Reading a minibinder's interface with PhoP

The starting design is a 63-residue minibinder that rests mainly on its first and second helices against PhoP, the alkaline phosphatase synthesis transcriptional regulatory protein from Lentilactobacillus.

Target sequence: MRRYEKNDTPNQTAPVPGKNGDIETTGPFTIDHKQYKVSVSGRNLKLTPKEFELMQYLVGHENQVLSRDQLLQGVWGFDYSGQSRMVDIQIAHLREKIEPDPKTPKYLKTIRGFGYEFSTGDDDAE

Starting binder: SDLYGEFQYYLVPIEKGGPEYREMFQIALDYWDEIMAEESDRKARAIFRRFLRAYRRYVRENQ

Predicted structure:
Amino acid sequence: MRRYEKNDTPNQTAPVPGKNGDIETTGPFTIDHKQYKVSVSGRNLKLTPKEFELMQYLVGHENQVLSRDQLLQGVWGFDYSGQSRMVDIQIAHLREKIEPDPKTPKYLKTIRGFGYEFSTGDDDAE
Amino acid sequence: SDLYGEFQYYLVPIEKGGPEYREMFQIALDYWDEIMAEESDRKARAIFRRFLRAYRRYVRENQ
Repeated sequence: MRRYEKNDTPNQTAPVPGKNGDIETTGPFTIDHKQYKVSVSGRNLKLTPKEFELMQYLVGHENQVLSRDQLLQGVWGFDYSGQSRMVDIQIAHLREKIEPDPKTPKYLKTIRGFGYEFSTGDDDAE
Repeated sequence: SDLYGEFQYYLVPIEKGGPEYREMFQIALDYWDEIMAEESDRKARAIFRRFLRAYRRYVRENQ
């Protein structure tokens, strides 16, 4: 029943640039959602499964400030409520792999007092 | 110039330091929570300096 609930999106026959279901691009990043692969500027990254899930979630909420609790629930789920510190260490590990210099992050920013924000920054820096 | 990147420079090795660093890791996360809650850059950097002193003391006392 649900597969025919409406004709709004009967089939996504026409790929949307940057959102063809398997491949997503933003700035220098390419995310392959089916093969669990991320590249930056054409270089493939070696991410753990959790690092990929975190990257996937961050890209899906690009330019949005996400609190540690939002990231925890979105990537780890309800069973990890109250363990938001796991987010901080996974952010640190992800930064080591995606940032040109992890000590001065450009894409995965800490928003003091609020949380984290993923932004490519190259065409929507405000 | 990025306080958070600089802090994480220490946080990752502490997390990977094994059982003898388990307590120091919890202390580091406490300092990180305090830094994340602080909106003043000057005050956040002061908290980071306090963390560094605690970390150096911990290393001396446990080695």

Every structure and binding outcome here is a computer prediction, not a measurement.

The binder's first helix lies along the target's Ile89, Ala92, His93, Arg95 and Glu96. Its second helix offers Asp30 and Asp33 to the target's Arg85, with Asp33 also reaching Arg68, while Asp41 on its third helix pairs with the target's Arg112. Each step alters the reference, the best design so far, which is replaced only when a variant improves on it.

What consequence do Y4G and Y9I together have for binding? Predicted binding becomes much stronger. In the binder's first helix, Tyr4 lies against the target's Thr110 and Arg112, whereas glycine only grazes Thr110 and Arg95. Ile9 keeps Tyr9's contact with the target's Lys103 and adds Pro102, a natural partner for an aliphatic side chain. The binder's Asp2 also gains a salt bridge to Arg95. Shedding bulk may let the helix settle, though neither substitution can be credited alone. Both enter the reference.

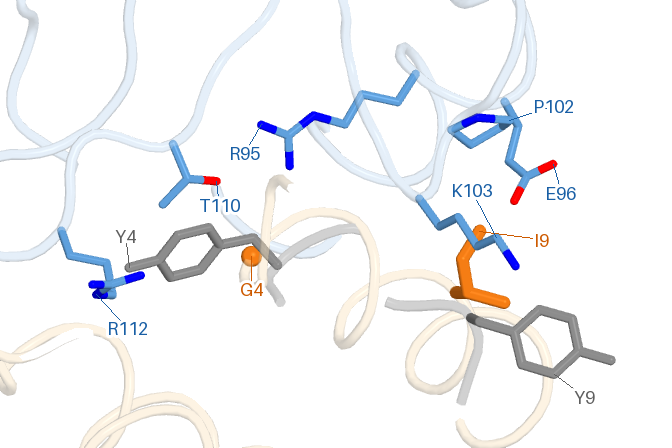
Y4G and Y9I near the target's Arg95, Pro102, Lys103, Thr110 and Arg112, with old side chains gray, new ones orange and target residues blue. Throughout, dashed lines are the polar contacts of just the one model drawn; only those that persist from model to model count as bonds in the text.

What is the verdict on L11P with V12M? Very unfavorable: binding is predicted to be far weaker. In the reference, the binder's Leu11 touches the target's Ile89, and its Val12 sits against Ala92 and His93. The variant finds no reliable placement. Proline may disrupt the first helix, and methionine may be too long, but their effects cannot be separated.

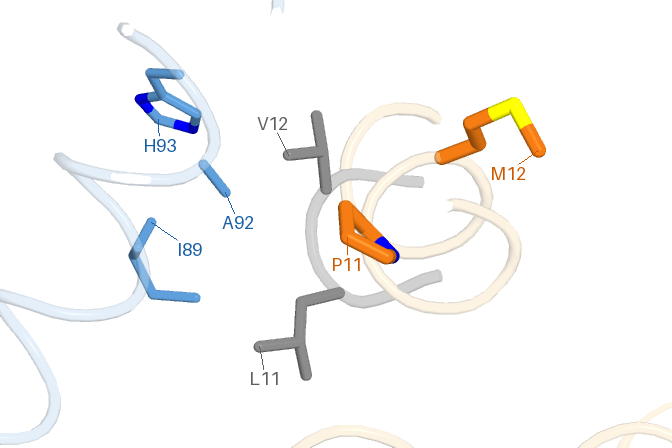
V12M and L11P overlaid on the earlier pose, beside the target's Ile89, Ala92 and His93.

Is the version with S1T and L29R a better binder than the reference? No, it is predicted to be much poorer. The binder's terminal Ser1 only brushes the target's Thr104, but Leu29, in the second helix, leans on the target's Arg85. No convincing complex emerges. Putting one arginine against another makes charge repulsion a plausible cause, although L29R is not tested alone.

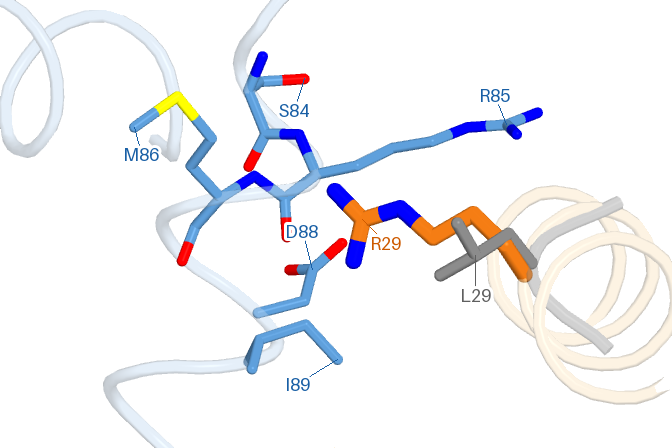
L29R overlaid on the earlier pose, near the target's Arg85, Asp88 and Ile89.

Is binding worse or better with V12H? Worse, by prediction. The binder's histidine trades valine's contacts with the target's Ala92 and His93 for a hydrogen bond to Glu96. Meanwhile the binder's Gln8 loses its hydrogen bonds to the target's Arg95, Tyr116 and Asp88 backbone. The larger ring seems to unsettle the helix, so a new polar contact need not be a net gain.

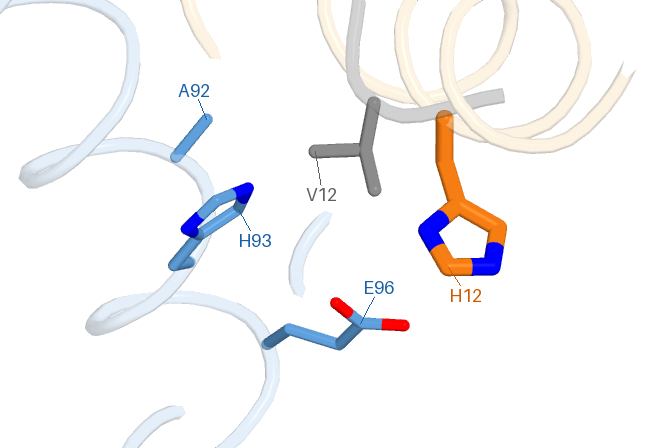
V12H with the target's Ala92, His93 and Glu96.

Suppose Q26N is introduced: what happens to binding? It is predicted to improve. This second-helix position barely reaches the target's Arg85 with either amide, so its own contacts do not explain the gain. Elsewhere, the binder's Val12, Glu15 and Trp32 pick up the target's Glu96, Ile89 and Thr110 respectively, while its Leu11 leaves Ile89, suggesting a small reseating. Asn26 is carried forward.

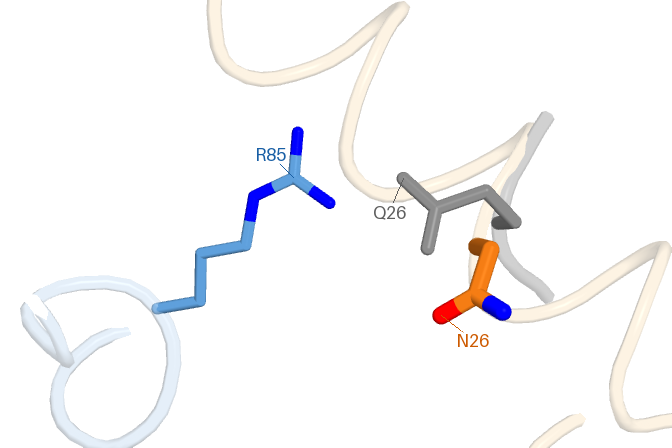
Q26N beside the target's Arg85.

What does A44P do to binding? Predicted binding becomes weaker. Alanine and proline both rest against the target's Arg112 from the binder's third helix, so the contacts offer no explanation. Proline lacks the backbone NH used in helical hydrogen bonding and may strain this segment.

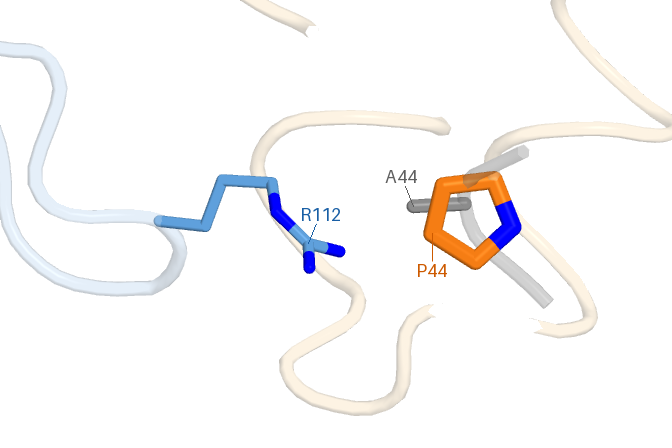
A44P beside the target's Arg112.

How should we judge G4D with V12F? Unfavorably, with a large predicted loss. The binder's Gly4 only skims the target's Arg95 and Thr110, while Val12 now nestles among Ala92, His93 and Glu96. The variant has no dependable binding position. Both substitutions add bulk to the contact face of the first helix, and either could crowd it.

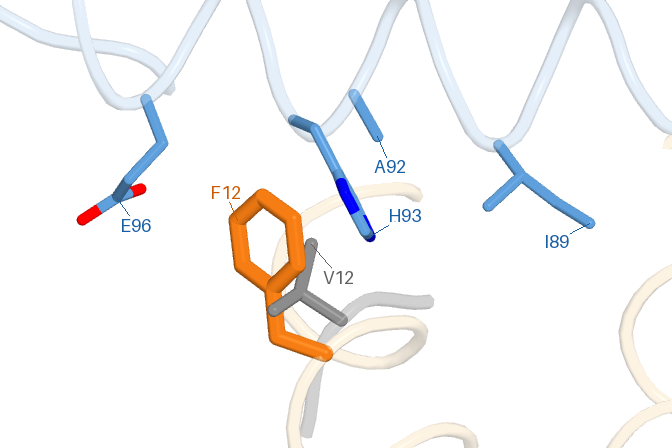
V12F among the target's Ile89, Ala92, His93 and Glu96.

Does the version with V12N and I35D beat the reference? No, it is expected to bind far more poorly, and it cannot be placed with confidence. Asparagine puts a polar amide where the binder's valine covers the target's Ala92. Ile35 hardly meets the target's Arg112, but an aspartate there might destabilize the binder's second helix. Either could be responsible.

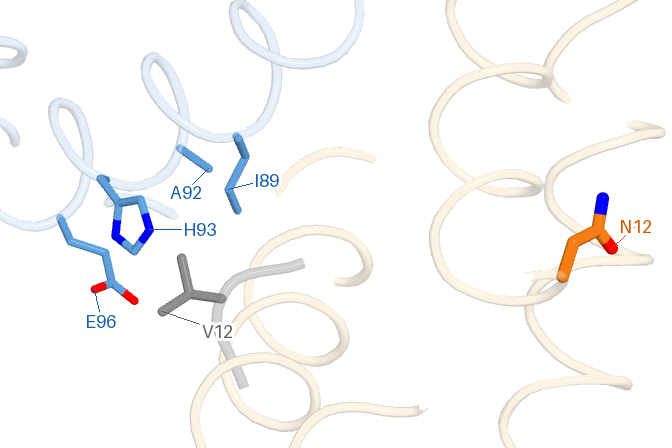
V12N overlaid on the earlier pose, near the target's Ile89, Ala92, His93 and Glu96.

Does V12W make binding worse or better? Much worse, in the prediction. The binder's tryptophan keeps the target's His93 but loses Ala92 and Glu96. The binder's Gln8 gives up hydrogen bonds to Arg95 and Tyr116, and its Ile9 leaves Pro102. As with histidine, a ring at this position appears to displace its neighbors: a bigger hydrophobic group does not guarantee a closer fit.

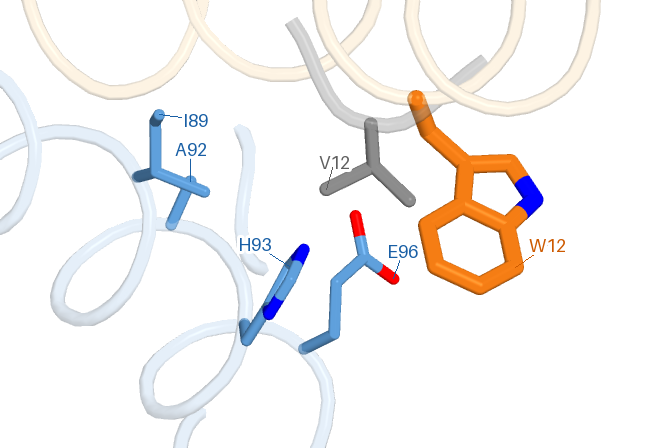
V12W among the target's Ile89, Ala92, His93 and Glu96.

Suppose we make E15D: how does binding respond? It is expected to weaken. Like glutamate, the aspartate in the binder's first helix touches the target's Ile89 and hydrogen-bonds to His93. The losses are distant: the binder's Trp32 and Glu39 lose hydrogen bonds to the target's Tyr116 and Arg112, and its Met36 leaves Gly115. Perhaps holding His93 with a shorter side chain tilts the whole binder.

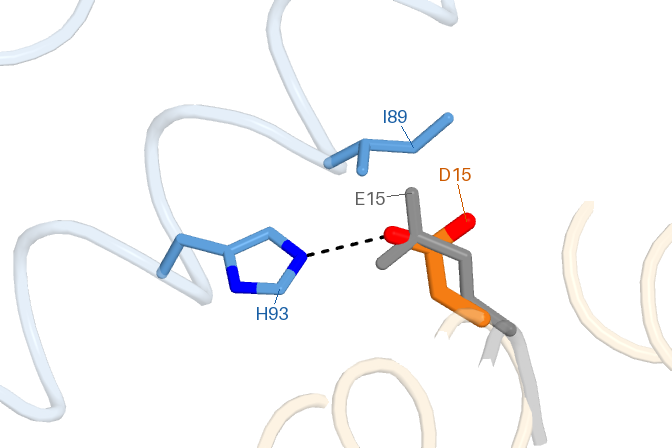
E15D with the target's Ile89 and His93.

What follows from D33V with S40Y? Predicted binding becomes far weaker. In the reference, Asp33 on the binder's second helix forms salt bridges with the target's Arg68 and Arg85, despite the like charge of Asp88 nearby. Ser40, in a binder loop, only grazes Arg112. The variant has no reliable pose. Valine cannot pair with arginine, a likely cost, though the bulky tyrosine may contribute.

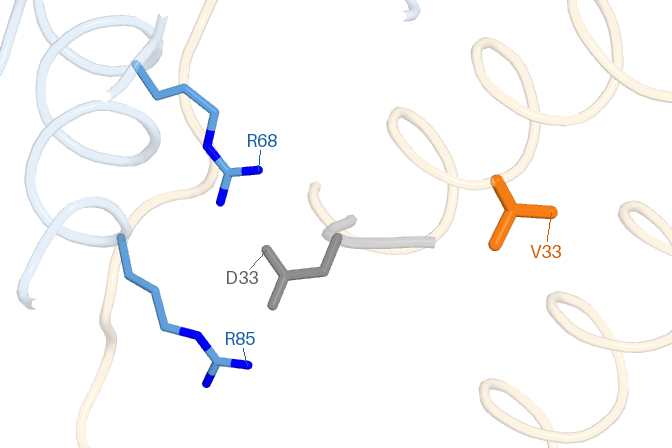
D33V overlaid on the earlier pose, facing the target's Arg68 and Arg85.

What is the verdict on F25V? Strongly unfavorable for predicted binding. Phe25, in the binder's second helix, lies against the target's Ile89, and with valine no trustworthy complex forms. Valine is hydrophobic too, so size or shape probably matters. The ring may both cover Ile89 and support the binder's own fold.

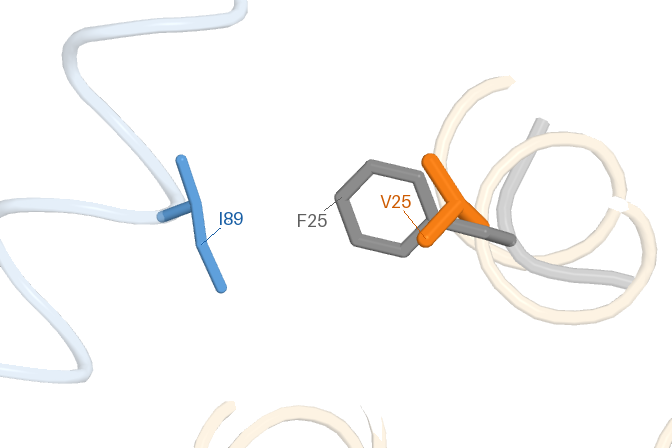
F25V overlaid on the earlier pose, beside the target's Ile89.

Is a binder with V12D and D33T better than the reference? No, it is predicted to be far poorer, with no settled placement. Its Asp12 would bring a negative charge to valine's site beside the target's Ala92 and Glu96, while its neutral Thr33 cannot keep the salt bridges to Arg68 and Arg85. Both look costly, and this step cannot divide the blame.

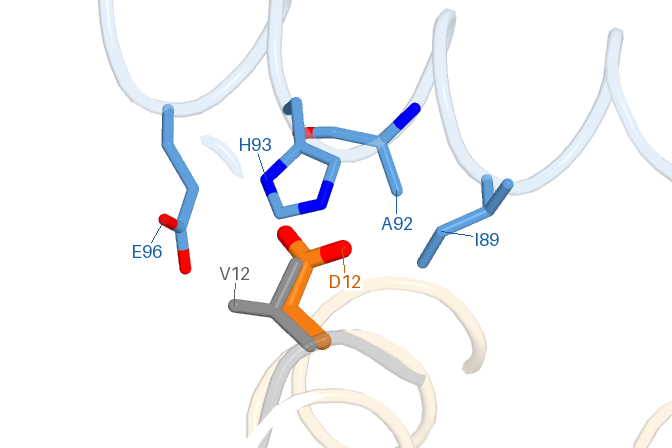
V12D overlaid on the earlier pose, near the target's Ile89, Ala92, His93 and Glu96.

Is binding worse or better with D2S and F25H? Far worse, as modelled. The binder's Asp2, in the opening loop, by now only brushes the target's Lys103, while Phe25 still covers Ile89. The variant's position is unresolved. Histidine keeps a ring but is smaller and more polar, probably a poor match for isoleucine, although D2S may share the cost.

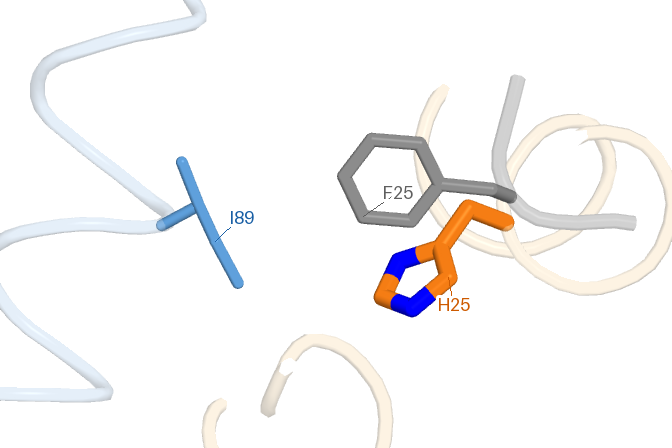
F25H overlaid on the earlier pose, beside the target's Ile89.

Suppose Q8S and R45W are introduced: what happens? Binding is predicted to improve. In the binder's first helix, serine keeps glutamine's contact with the target's Ala92 and its hydrogen bond to Arg95, but drops the bond to Tyr116. The binder's Leu11 now reaches Ala92, perhaps because serine leaves room. Position 45, in the third helix, makes no lasting target contact as arginine or tryptophan. Neither substitution is isolated, and both join the reference.

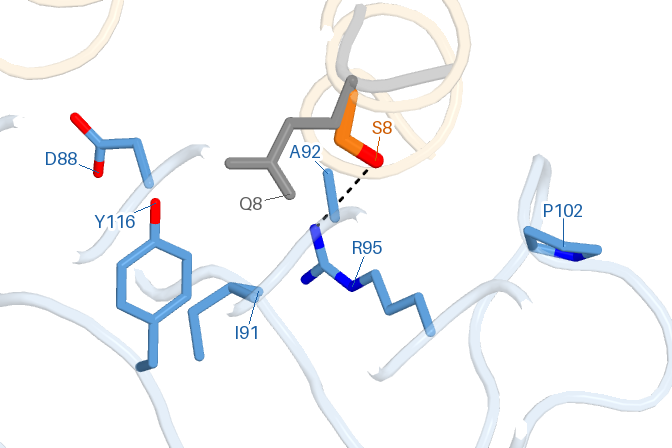
Q8S near the target's Asp88, Ala92, Arg95 and Tyr116.

What consequence does F25K have? Predicted binding becomes much weaker. The binder loses the ring that rests on the target's Ile89, and no credible pose remains. Lysine is long but flexible and charged, so, like valine and histidine, it presumably cannot supply phenylalanine's broad nonpolar face.

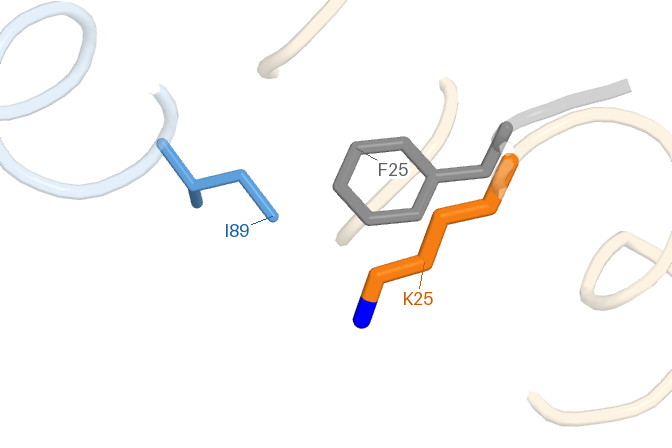
F25K beside the target's Ile89.

And what is the verdict on F25K combined with S40D? Very unfavorable, with far weaker predicted binding. An aspartate replacing the binder's Ser40 could in principle attract the target's Arg112, which serine scarcely reaches, but the complex again cannot be placed reliably. Losing Phe25 from the target's Ile89 is damaging enough alone, so we learn only that S40D does not rescue it.

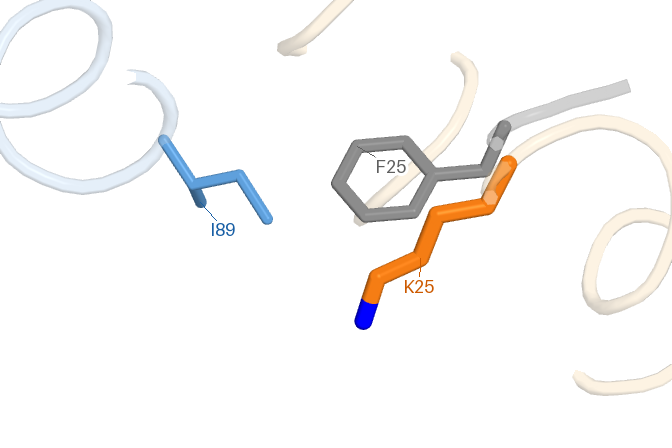
F25K, from the variant that also carries S40D, beside the target's Ile89.

The best design overall carries Y4G, Y9I, Q26N, Q8S and R45W. It is predicted to bind far better than the start, with a confidently modelled interface.

Final binder: SDLGGEFSIYLVPIEKGGPEYREMFNIALDYWDEIMAEESDRKAWAIFRRFLRAYRRYVRENQ

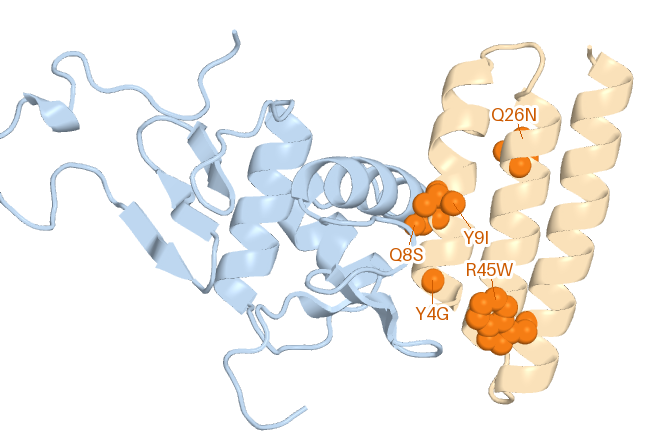
The final complex, with the target pale blue, the binder pale orange and side chains that differ from the start as orange spheres.

So what does this target want? The predictions favor nonpolar cover along its helix: the binder's Phe25 on Ile89, and a compact Val12 against Ala92, His93 and Glu96. They prefer glutamate to aspartate at binder position 15, facing His93, and asparagine to glutamine at 26. Gly4, Ser8 and Ile9, all smaller than the originals, are favored too, though only within paired substitutions.

The best model also keeps the binder's Asp30, Asp33 and Asp41 paired with target arginines, Leu29 against Arg85, and Trp32 and Met36 beside Thr110. Of these, only positions 29 and 33 are varied, and never alone. The predictions argue against rings at 12, smaller or charged replacements at 25 and proline at 44. More tentatively, they discourage proline at 11, polar side chains at 12, positive charge at 29 and removing the acid at 33.